A phenylalanine on a helix, set among lysines and an arginine, was the most distinctive residue of this site. The target was a NERD domain-containing protein from Bacteroidota, or possibly one domain of it, and the binder was a helical miniprotein of 64 residues. All structures and outcomes here were predicted by computer, and real binding may differ.

Target sequence: MNKNYNMPIDFFKKDCCEGPISDAKLGIIDDQLGAKAHTDFSDESKWHATIKNNNNKKIFFHSIDNCLNIFKDESQDLESTCDAMITFHDGLYLIELKTQSQGGWIQKAKTQLENTIRLLTKAHDISSIKHKKAFACNRKHPNFSVLESAEKKAFFSRTNGFRLDIQAEVVIK

Starting binder: SAREDFLRLLRFLPEDDAKILRVVGESGLSGDESIKRLEKVLDAAGDNAQFAIEEYIKDLRKEQ

In silico complex, binder last:
């Protein structure tokens, strides 16, 4: 029997994991209240974000929000997290899906991504991974958004090396 | 300064990448020499290193 006082969070939990996936194109759907995000291969009209995997790399899709139960210490309050994580050889991408038309969604997504990275780096040693990105995806703003250099640098510093992208197209390196 | 920002960003890279790139930032090279050297390795670098390099090149060009 394991002595598991304050068990570490397992972001690679198999019950939250889909894969391996090698398809060149697939979508991410987060369209049900209280349900985890998941992949889709058949109906692009439902996709909240698009995964482009043109080199057919083996990837894994890990649901976070509504799949992992991450509590704030001993409280019953849940940590605010992003929706999903994608892993592949030497790569780890975090995904937050938004559908808001109004401003402020980028800051909310950044906060969720930063908190997820804090929890992730506390639980797992990812320091050697060379492709680390955080995506803030909004299907109502699917095109790439430009951030100020100072803001991009600050995010990179606060997250110990995650590059922030504001777009709904997730390209696998 | 551009150099100070670059060296700060390197602290968040995998150590093997940081070690190599730190040589460029600490070498006393001119901005043009630094850009030339960094552009040679940019395409092969991972996302984290590419970010640090791209931001440094951008900042160096603004200082000219």
């Amino acid at each position: 029997m394991n002595k598991n006082y304050n068990m570490p969070i397992d972001f690679f939990k198999k019950d939250c994991c889909e894969g391996p996936i090698s398809d060149a194109k697939l979508g991410i759907i987060d369209d049900q209240l209280g349900a985890k995000a998941h992949t889709d291969f058949s109906d692009e009209s439902k996709w909240h974000a698009t995964i482009k995997n043109n080199n057919n790399k083996k990837i894994f899709f890990h649901s976070i929000d509504n799949c992992l139960n991450i509590f704030k210490d001993e409280s019953q309050d849940l940590e605010s997290t992003c929706d999903a994580m994608i892993t592949f050889h030497d790569g780890l991408y975090l995904i937050e899906l938004k559908t808001q038309s109004q401003g402020g969604w980028i800051q909310k997504a950044k906060t969720q991504l930063e908190n997820t990275i804090r929890l992730l780096t506390k639980a797992h040693d990812i320091s050697s991974i060379k492709h680390k990105k955080a995506f803030a995806c909004n299907r109502k703003h699917p095109n790439f958004s430009v951030l100020e250099s100072a803001e991009k640098k600050a995010f990179f510093s606060r997250t110990n090396g995650f590059r922030l992208d504001i777009q709904a197209e997730v390209v696998i390196k | 300064s551009a150099r100070e920002d670059f060296l700060r960003l390197l602290r968040f890279l995998p150590e093997d990448d940081a070690k190599i790139l730190r040589v460029v930032g600490e070498s006393g090279l001119s901005g043009d020499e630094s850009i030339k050297r960094l552009e040679k390795v940019l395409d092969a670098a991972g996302d984290n290193a590419q970010f640090a390099i791209e931001e440094y090149i951008k900042d160096l060009r603004k200082e000219q």

In the starting model, the binder's Leu9, Phe12, Leu13 and Phe51 gathered around that phenylalanine, the target's Phe156. Acidic binder residues faced the target's Lys130, Lys152, Lys153, Arg163 and Lys173. Substitutions below are always in the binder.

The first design changed aspartate 16 to leucine and aspartate 59 to threonine, and it ranked far worse than the start. The aspartates, in the second and fourth helices, had formed salt bridges with the target's Lys130 and Lys153. The variant could not be placed reliably, and the effects of the two lost charges could not be separated.

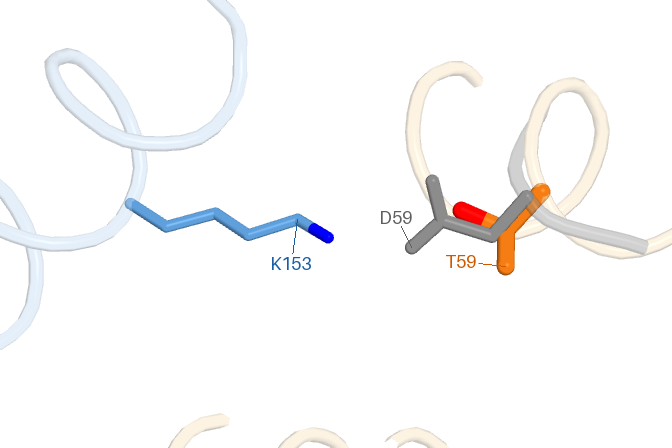
Aspartate 59 to threonine, overlaid on the earlier pose, with the old side chain gray, the new one orange and the target's Lys153 blue. In every panel, a dashed line is a polar contact in that particular model; the text goes by what most predictions agree on, which may be fewer bonds.

With glutamate 55 to alanine, the design came out far behind the start in the prediction. This fourth-helix glutamate had hydrogen-bonded to the target's Ser149, paired with Lys152 and rested against Lys153. A methyl group can supply neither polar interaction, and no dependable binding arrangement emerged.

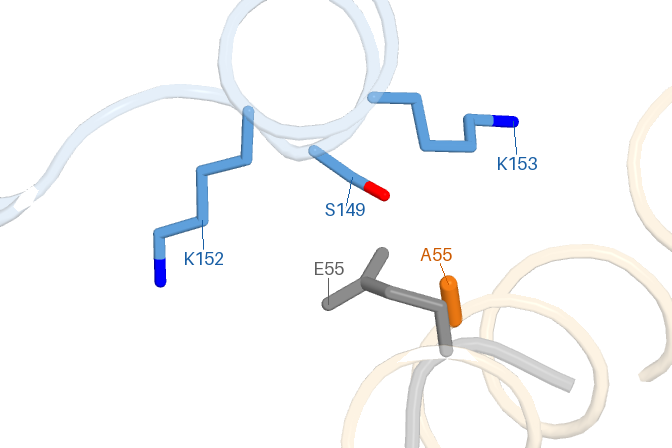
Glutamate 55 to alanine, beside the target's Ser149, Lys152 and Lys153.

Changing aspartate 5 to glutamate together with lysine 58 to glutamate made the modelled interaction stronger. In the first helix, Glu5 lay against the target's Lys153, where the aspartate had formed a salt bridge. Lys58 had sat close to the target's Lys152, whereas Glu58 had no lasting contact. Relief of that repulsion may have outweighed the lost bridge and Leu9's lost contact with Phe156, although neither substitution was tested alone. Both were carried forward.

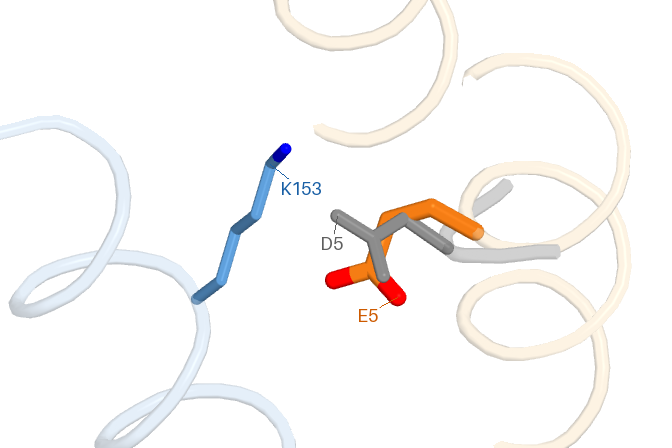
Aspartate 5 to glutamate, next to the target's Lys153.

Phenylalanine 51 to leucine ranked worse than the best design so far. From the fourth helix, the ring had touched the target's Lys152, Lys153, Phe156 and Arg163. Leucine reached only Phe156 and Arg163, which suggested that a broad ring was needed to cover the nonpolar stems of the lysines as well.

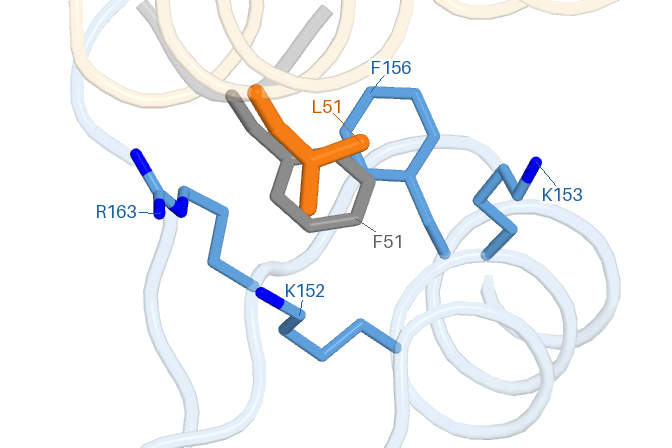
Phenylalanine 51 to leucine, among the target's Lys152, Lys153, Phe156 and Arg163.

The modelled interaction became much weaker with glutamate 54 to glutamine. The fourth-helix glutamate had formed a salt bridge with the target's Arg163, and the similarly sized but neutral amide found no stable partner, so the charge probably mattered. Binder Asp47 gained contact with Arg163, while Pro14 and Asp16 lost their hold on the target loop containing Lys130.

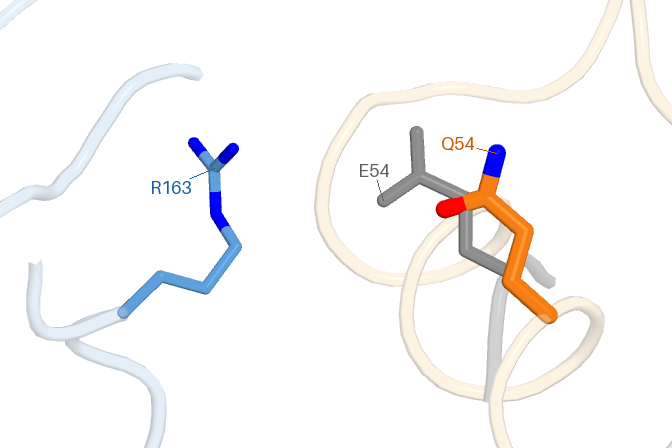
Glutamate 54 to glutamine, near the target's Arg163.

Glutamate 55 to alanine, now in the background carrying Glu5 and Glu58, came out behind in the prediction. Alanine only grazed the target's Lys153, the bonds to Ser149 and Lys152 were gone, and binder Leu9 lost contact with Lys153. The drop was smaller than before, but both backgrounds favored glutamate.

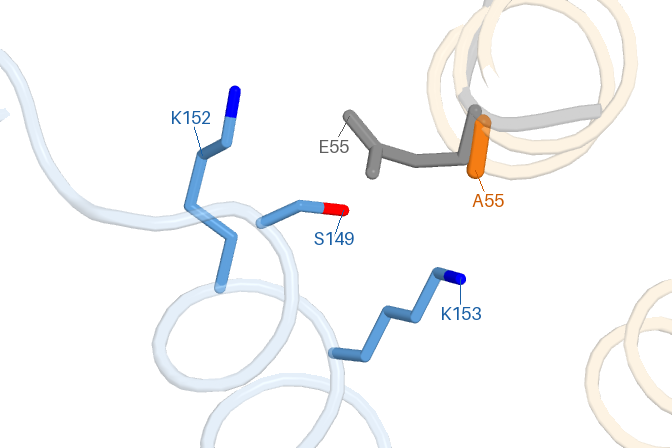
Glutamate 55 to alanine, with the target's Ser149, Lys152 and Lys153.

A design with asparagine 48 to threonine ranked better. Near the start of the fourth helix, the asparagine had hydrogen-bonded to the target backbone at Lys132 and Gly161 and leaned on Lys132 and Phe156. Threonine bonded to the backbone at Lys130 and Gly161, nestled against Phe156 and Gly161, and kept the main-chain bond to Lys130. Binder Leu9 also regained Phe156. A compact side chain with both a hydroxyl and a methyl seemed to suit this partly polar niche, and Thr48 joined the best design so far.

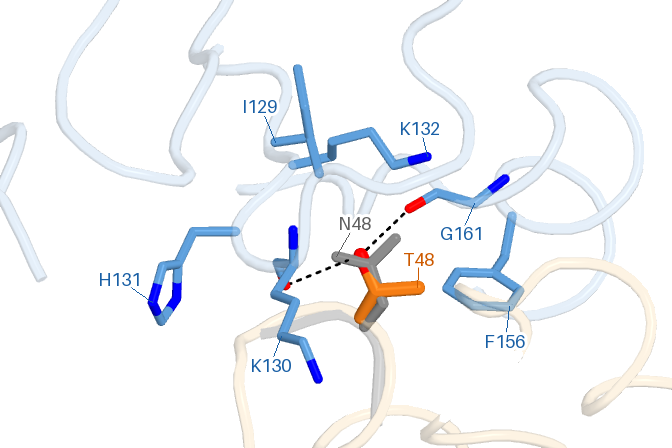
Asparagine 48 to threonine, with the target's Ile129 to Lys132, Phe156 and Gly161.

Proline 14 to phenylalanine, combined with aspartate 16 to glutamate, fell far behind in the prediction. The proline, in the loop after the first helix, had rested on the target's Ser128 and Lys130, and Asp16 had paired with Lys130. The variant's position was uncertain. Since glutamate kept the charge, the bulky ring was the likelier cause, though this design could not establish that.

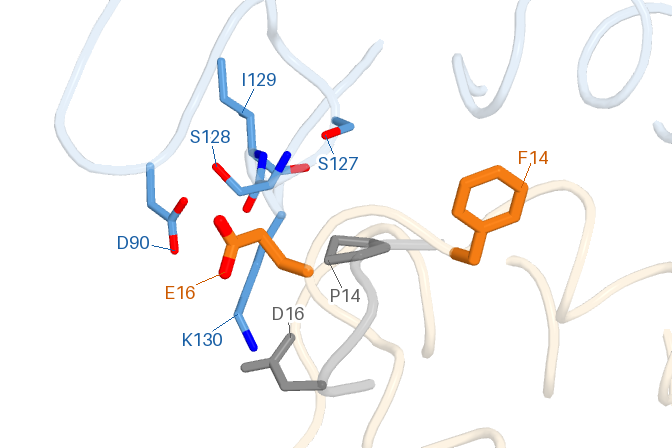
Proline 14 to phenylalanine and aspartate 16 to glutamate, overlaid on the earlier pose near the target's Asp90 and Ser127 to Lys130.

Trimming glutamate 5 to alanine weakened the modelled interaction. The short side chain no longer reached the target's Lys153, and binder Arg8, a turn along the helix, lost its hydrogen bond to Ser157. Glutamate's length or charge may have helped to seat the first helix.

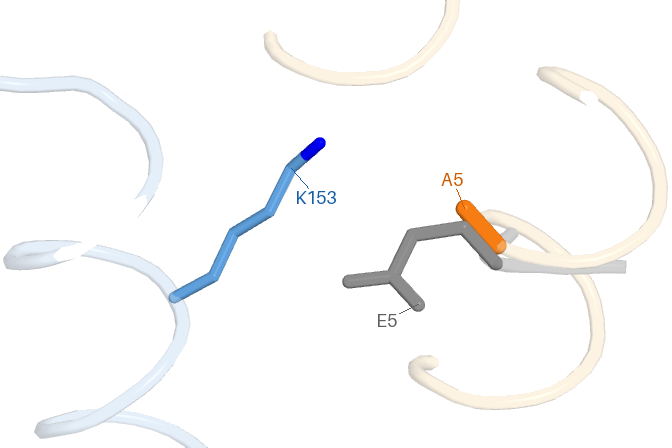
Glutamate 5 to alanine, near the target's Lys153.

Phenylalanine 51 to tyrosine ranked worse. The added hydroxyl bonded to the backbone of the target's Lys153, but the ring now lay against only Phe156 and Arg163. Hydrogen bonds from binder Thr48, Gln50 and Glu55 also disappeared, so making room for the hydroxyl may have nudged the fourth helix.

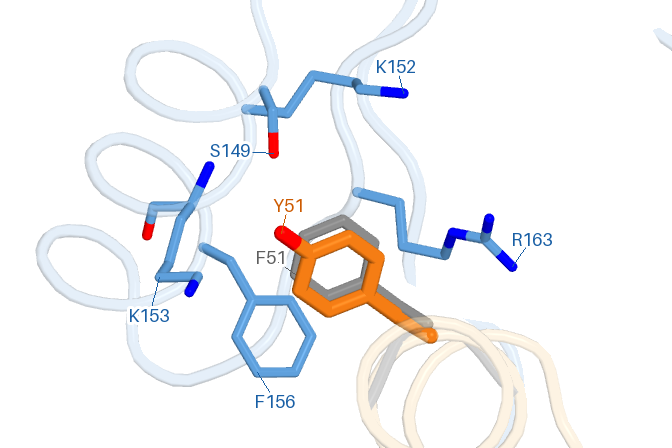
Phenylalanine 51 to tyrosine, among the target's Ser149, Lys152, Lys153, Phe156 and Arg163.

For alanine 49 to valine, the modelled interaction was much weaker. Neither residue kept in touch with the target, so direct contacts did not explain this. The branched side chain may have strained the fourth helix or crowded the binder's own fold. Binder Asp16 and the Thr48 side chain lost their bonds to the target's Lys130, and Leu9 lost Phe156.

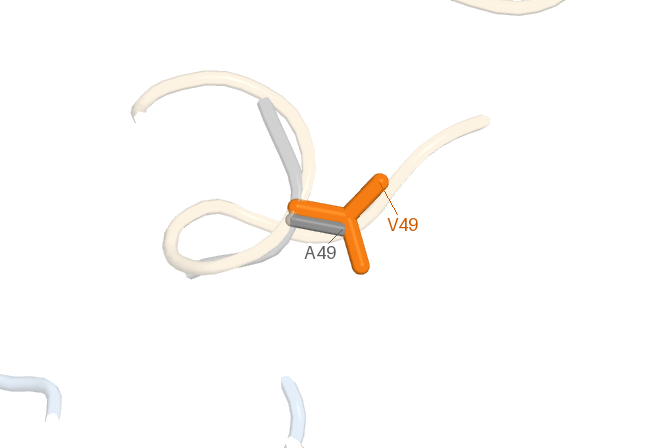
Alanine 49 to valine, with no target residue close enough to be drawn.

Pairing phenylalanine 12 to leucine with phenylalanine 51 to histidine put the design far behind in the prediction. In the first helix, Leu12 still met the target's Phe156 and Asn160 but lost Ser157, while His51 kept the old ring's partners except Lys153. Binder Glu5 and Arg8 also lost their contacts, and new polar bonds from Asp47 and Glu58 did not compensate. Together, the smaller side chains probably covered the Phe156 patch less well.

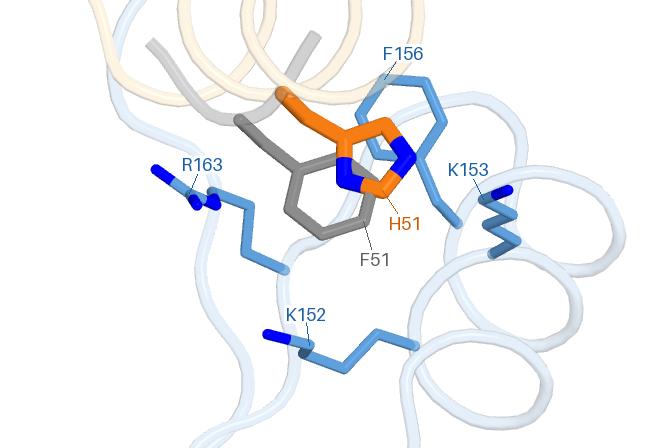
Phenylalanine 51 to histidine, among the target's Lys152, Lys153, Phe156 and Arg163.

Glutamate 5 to valine with glutamate 55 to histidine ranked far worse. Val5 only brushed the target's Lys153. His55 kept the hydrogen bond to Ser149 and touched Lys152 and Lys153, but the salt bridge was gone, as were hydrogen bonds from binder Arg8 and Gln50. Losing negative charge beside these lysines was a plausible cause, with each substitution's share unknown.

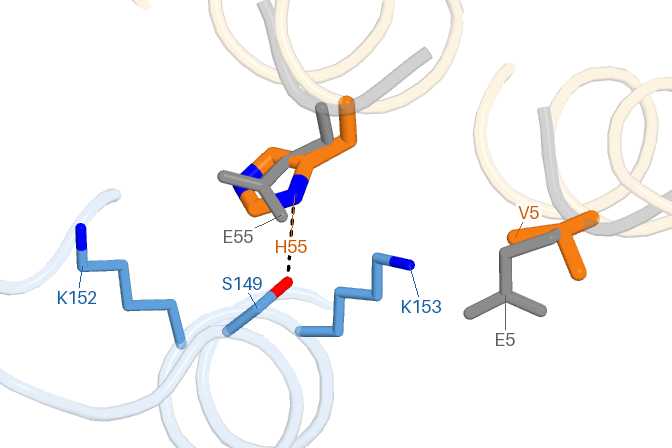
Glutamate 55 to histidine and glutamate 5 to valine, by the target's Ser149, Lys152 and Lys153.

Aspartate 16 to serine left the ranking about the same. Serine made only faint contact with the target's Lys130 in place of a salt bridge, but neighboring binder Asp17 still paired with that lysine, which may have made the bridge dispensable. Asp16 was retained.

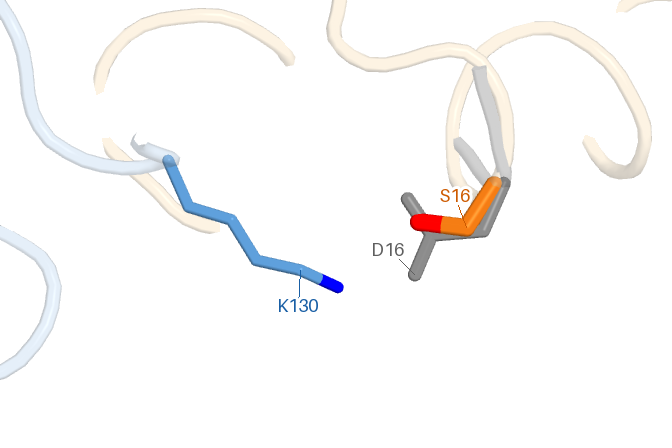
Aspartate 16 to serine, beside the target's Lys130.

Threonine 48 to tyrosine made the modelled interaction far weaker. Threonine had fitted between the target's Phe156 and the backbone at Lys130 and Gly161. No reliable complex was predicted with tyrosine, whose ring was probably too large for that space.

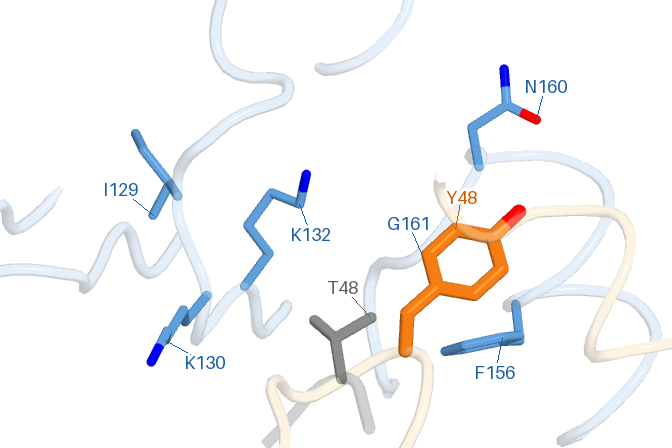
Threonine 48 to tyrosine, with the target's Ile129, Lys130, Lys132, Phe156, Asn160 and Gly161.

On its own, proline 14 to valine ranked far worse. Proline had sat against the target's Ser128 and Lys130, and the variant had no well-defined placement. Valine is also small and nonpolar, so proline's shape or its restraint of the loop probably mattered, which would fit the phenylalanine result too.

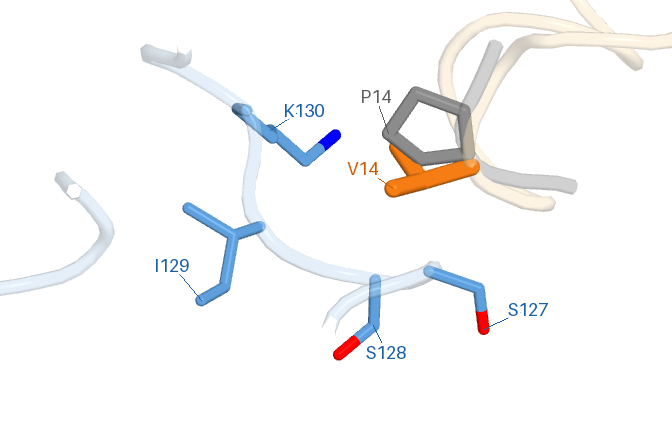
Proline 14 to valine, overlaid on the earlier pose by the target's Ser127 to Lys130.

The design combining glutamate 5 to glutamine and aspartate 47 to arginine came out far behind in the prediction. Glu5 had touched the target's Lys153. Asp47, in the fourth helix, had hydrogen-bonded to Tyr93, paired with Lys173 and bonded through its backbone to Lys130 and His131. The variant could not be positioned with confidence. Arginine was probably repelled by the lysines, though the glutamine may have contributed.

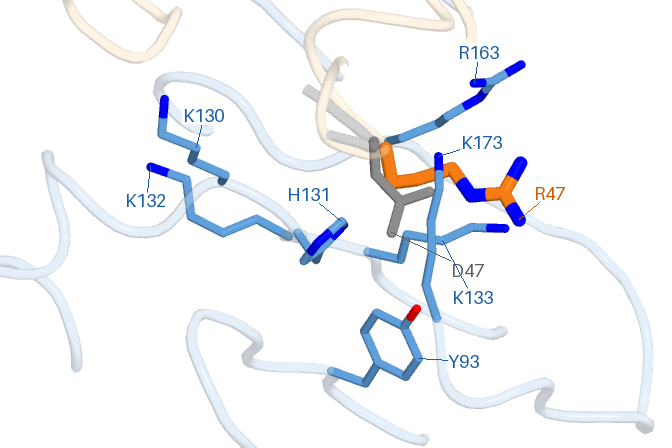
Aspartate 47 to arginine, overlaid on the earlier pose among the target's Tyr93, Lys130 to Lys133, Arg163 and Lys173.

Phenylalanine 51 to leucine, retried with Thr48 present, ranked worse. Leucine again missed the target's Lys152 and Lys153. Binder Gln50 lost its hydrogen bond to Arg163, and extra contacts from Asp47 did not make up the difference.

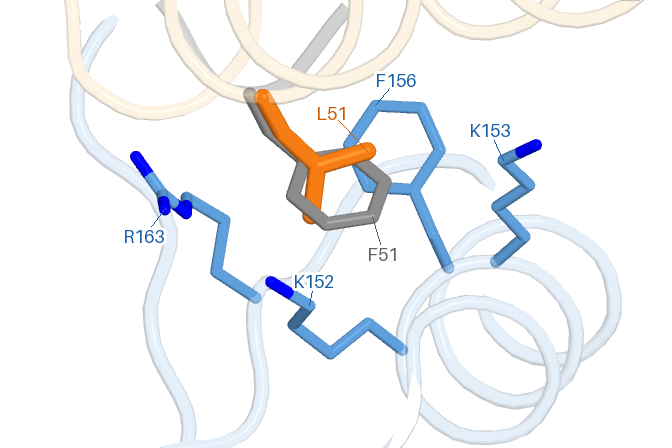
Phenylalanine 51 to leucine, with the target's Lys152, Lys153, Phe156 and Arg163.

The best design overall carried aspartate 5 to glutamate, asparagine 48 to threonine and lysine 58 to glutamate. It ranked far better than the start, and its interface was predicted with confidence.

Final binder: SAREEFLRLLRFLPEDDAKILRVVGESGLSGDESIKRLEKVLDAAGDTAQFAIEEYIEDLRKEQ

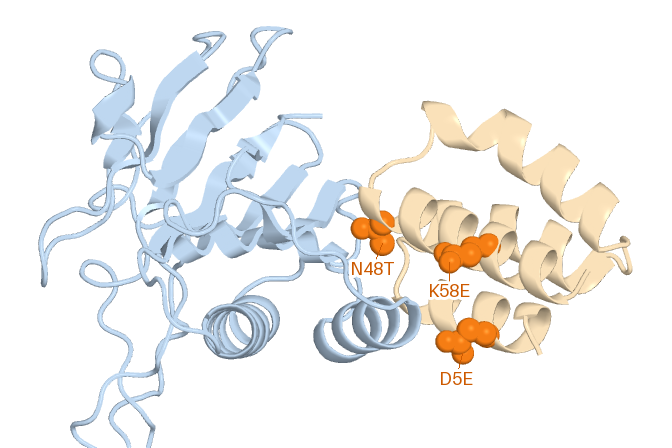
The final complex, with the target pale blue, the binder pale orange and the substituted side chains as orange spheres.

The predictions favored a binder that enclosed the target's Phe156 in nonpolar side chains and met the surrounding positive charges with acids. Phenylalanine at binder position 51 did better than leucine or tyrosine, with Leu9, Phe12 and Leu13 completing the patch. Position 48 favored a compact threonine that could bond to the target backbone. Glu54 facing Arg163, Glu55 facing Lys152 and Glu5 beside Lys153 each beat a neutral replacement. Support for Asp47, Glu58 and Asp59 came only from paired substitutions, while position 16 tolerated serine.

The changes to avoid, by these predictions, were added bulk at positions 48 and 49, replacement of Pro14, loss of the acids at 5, 54 and 55, and probably any new positive charge facing the target's lysines.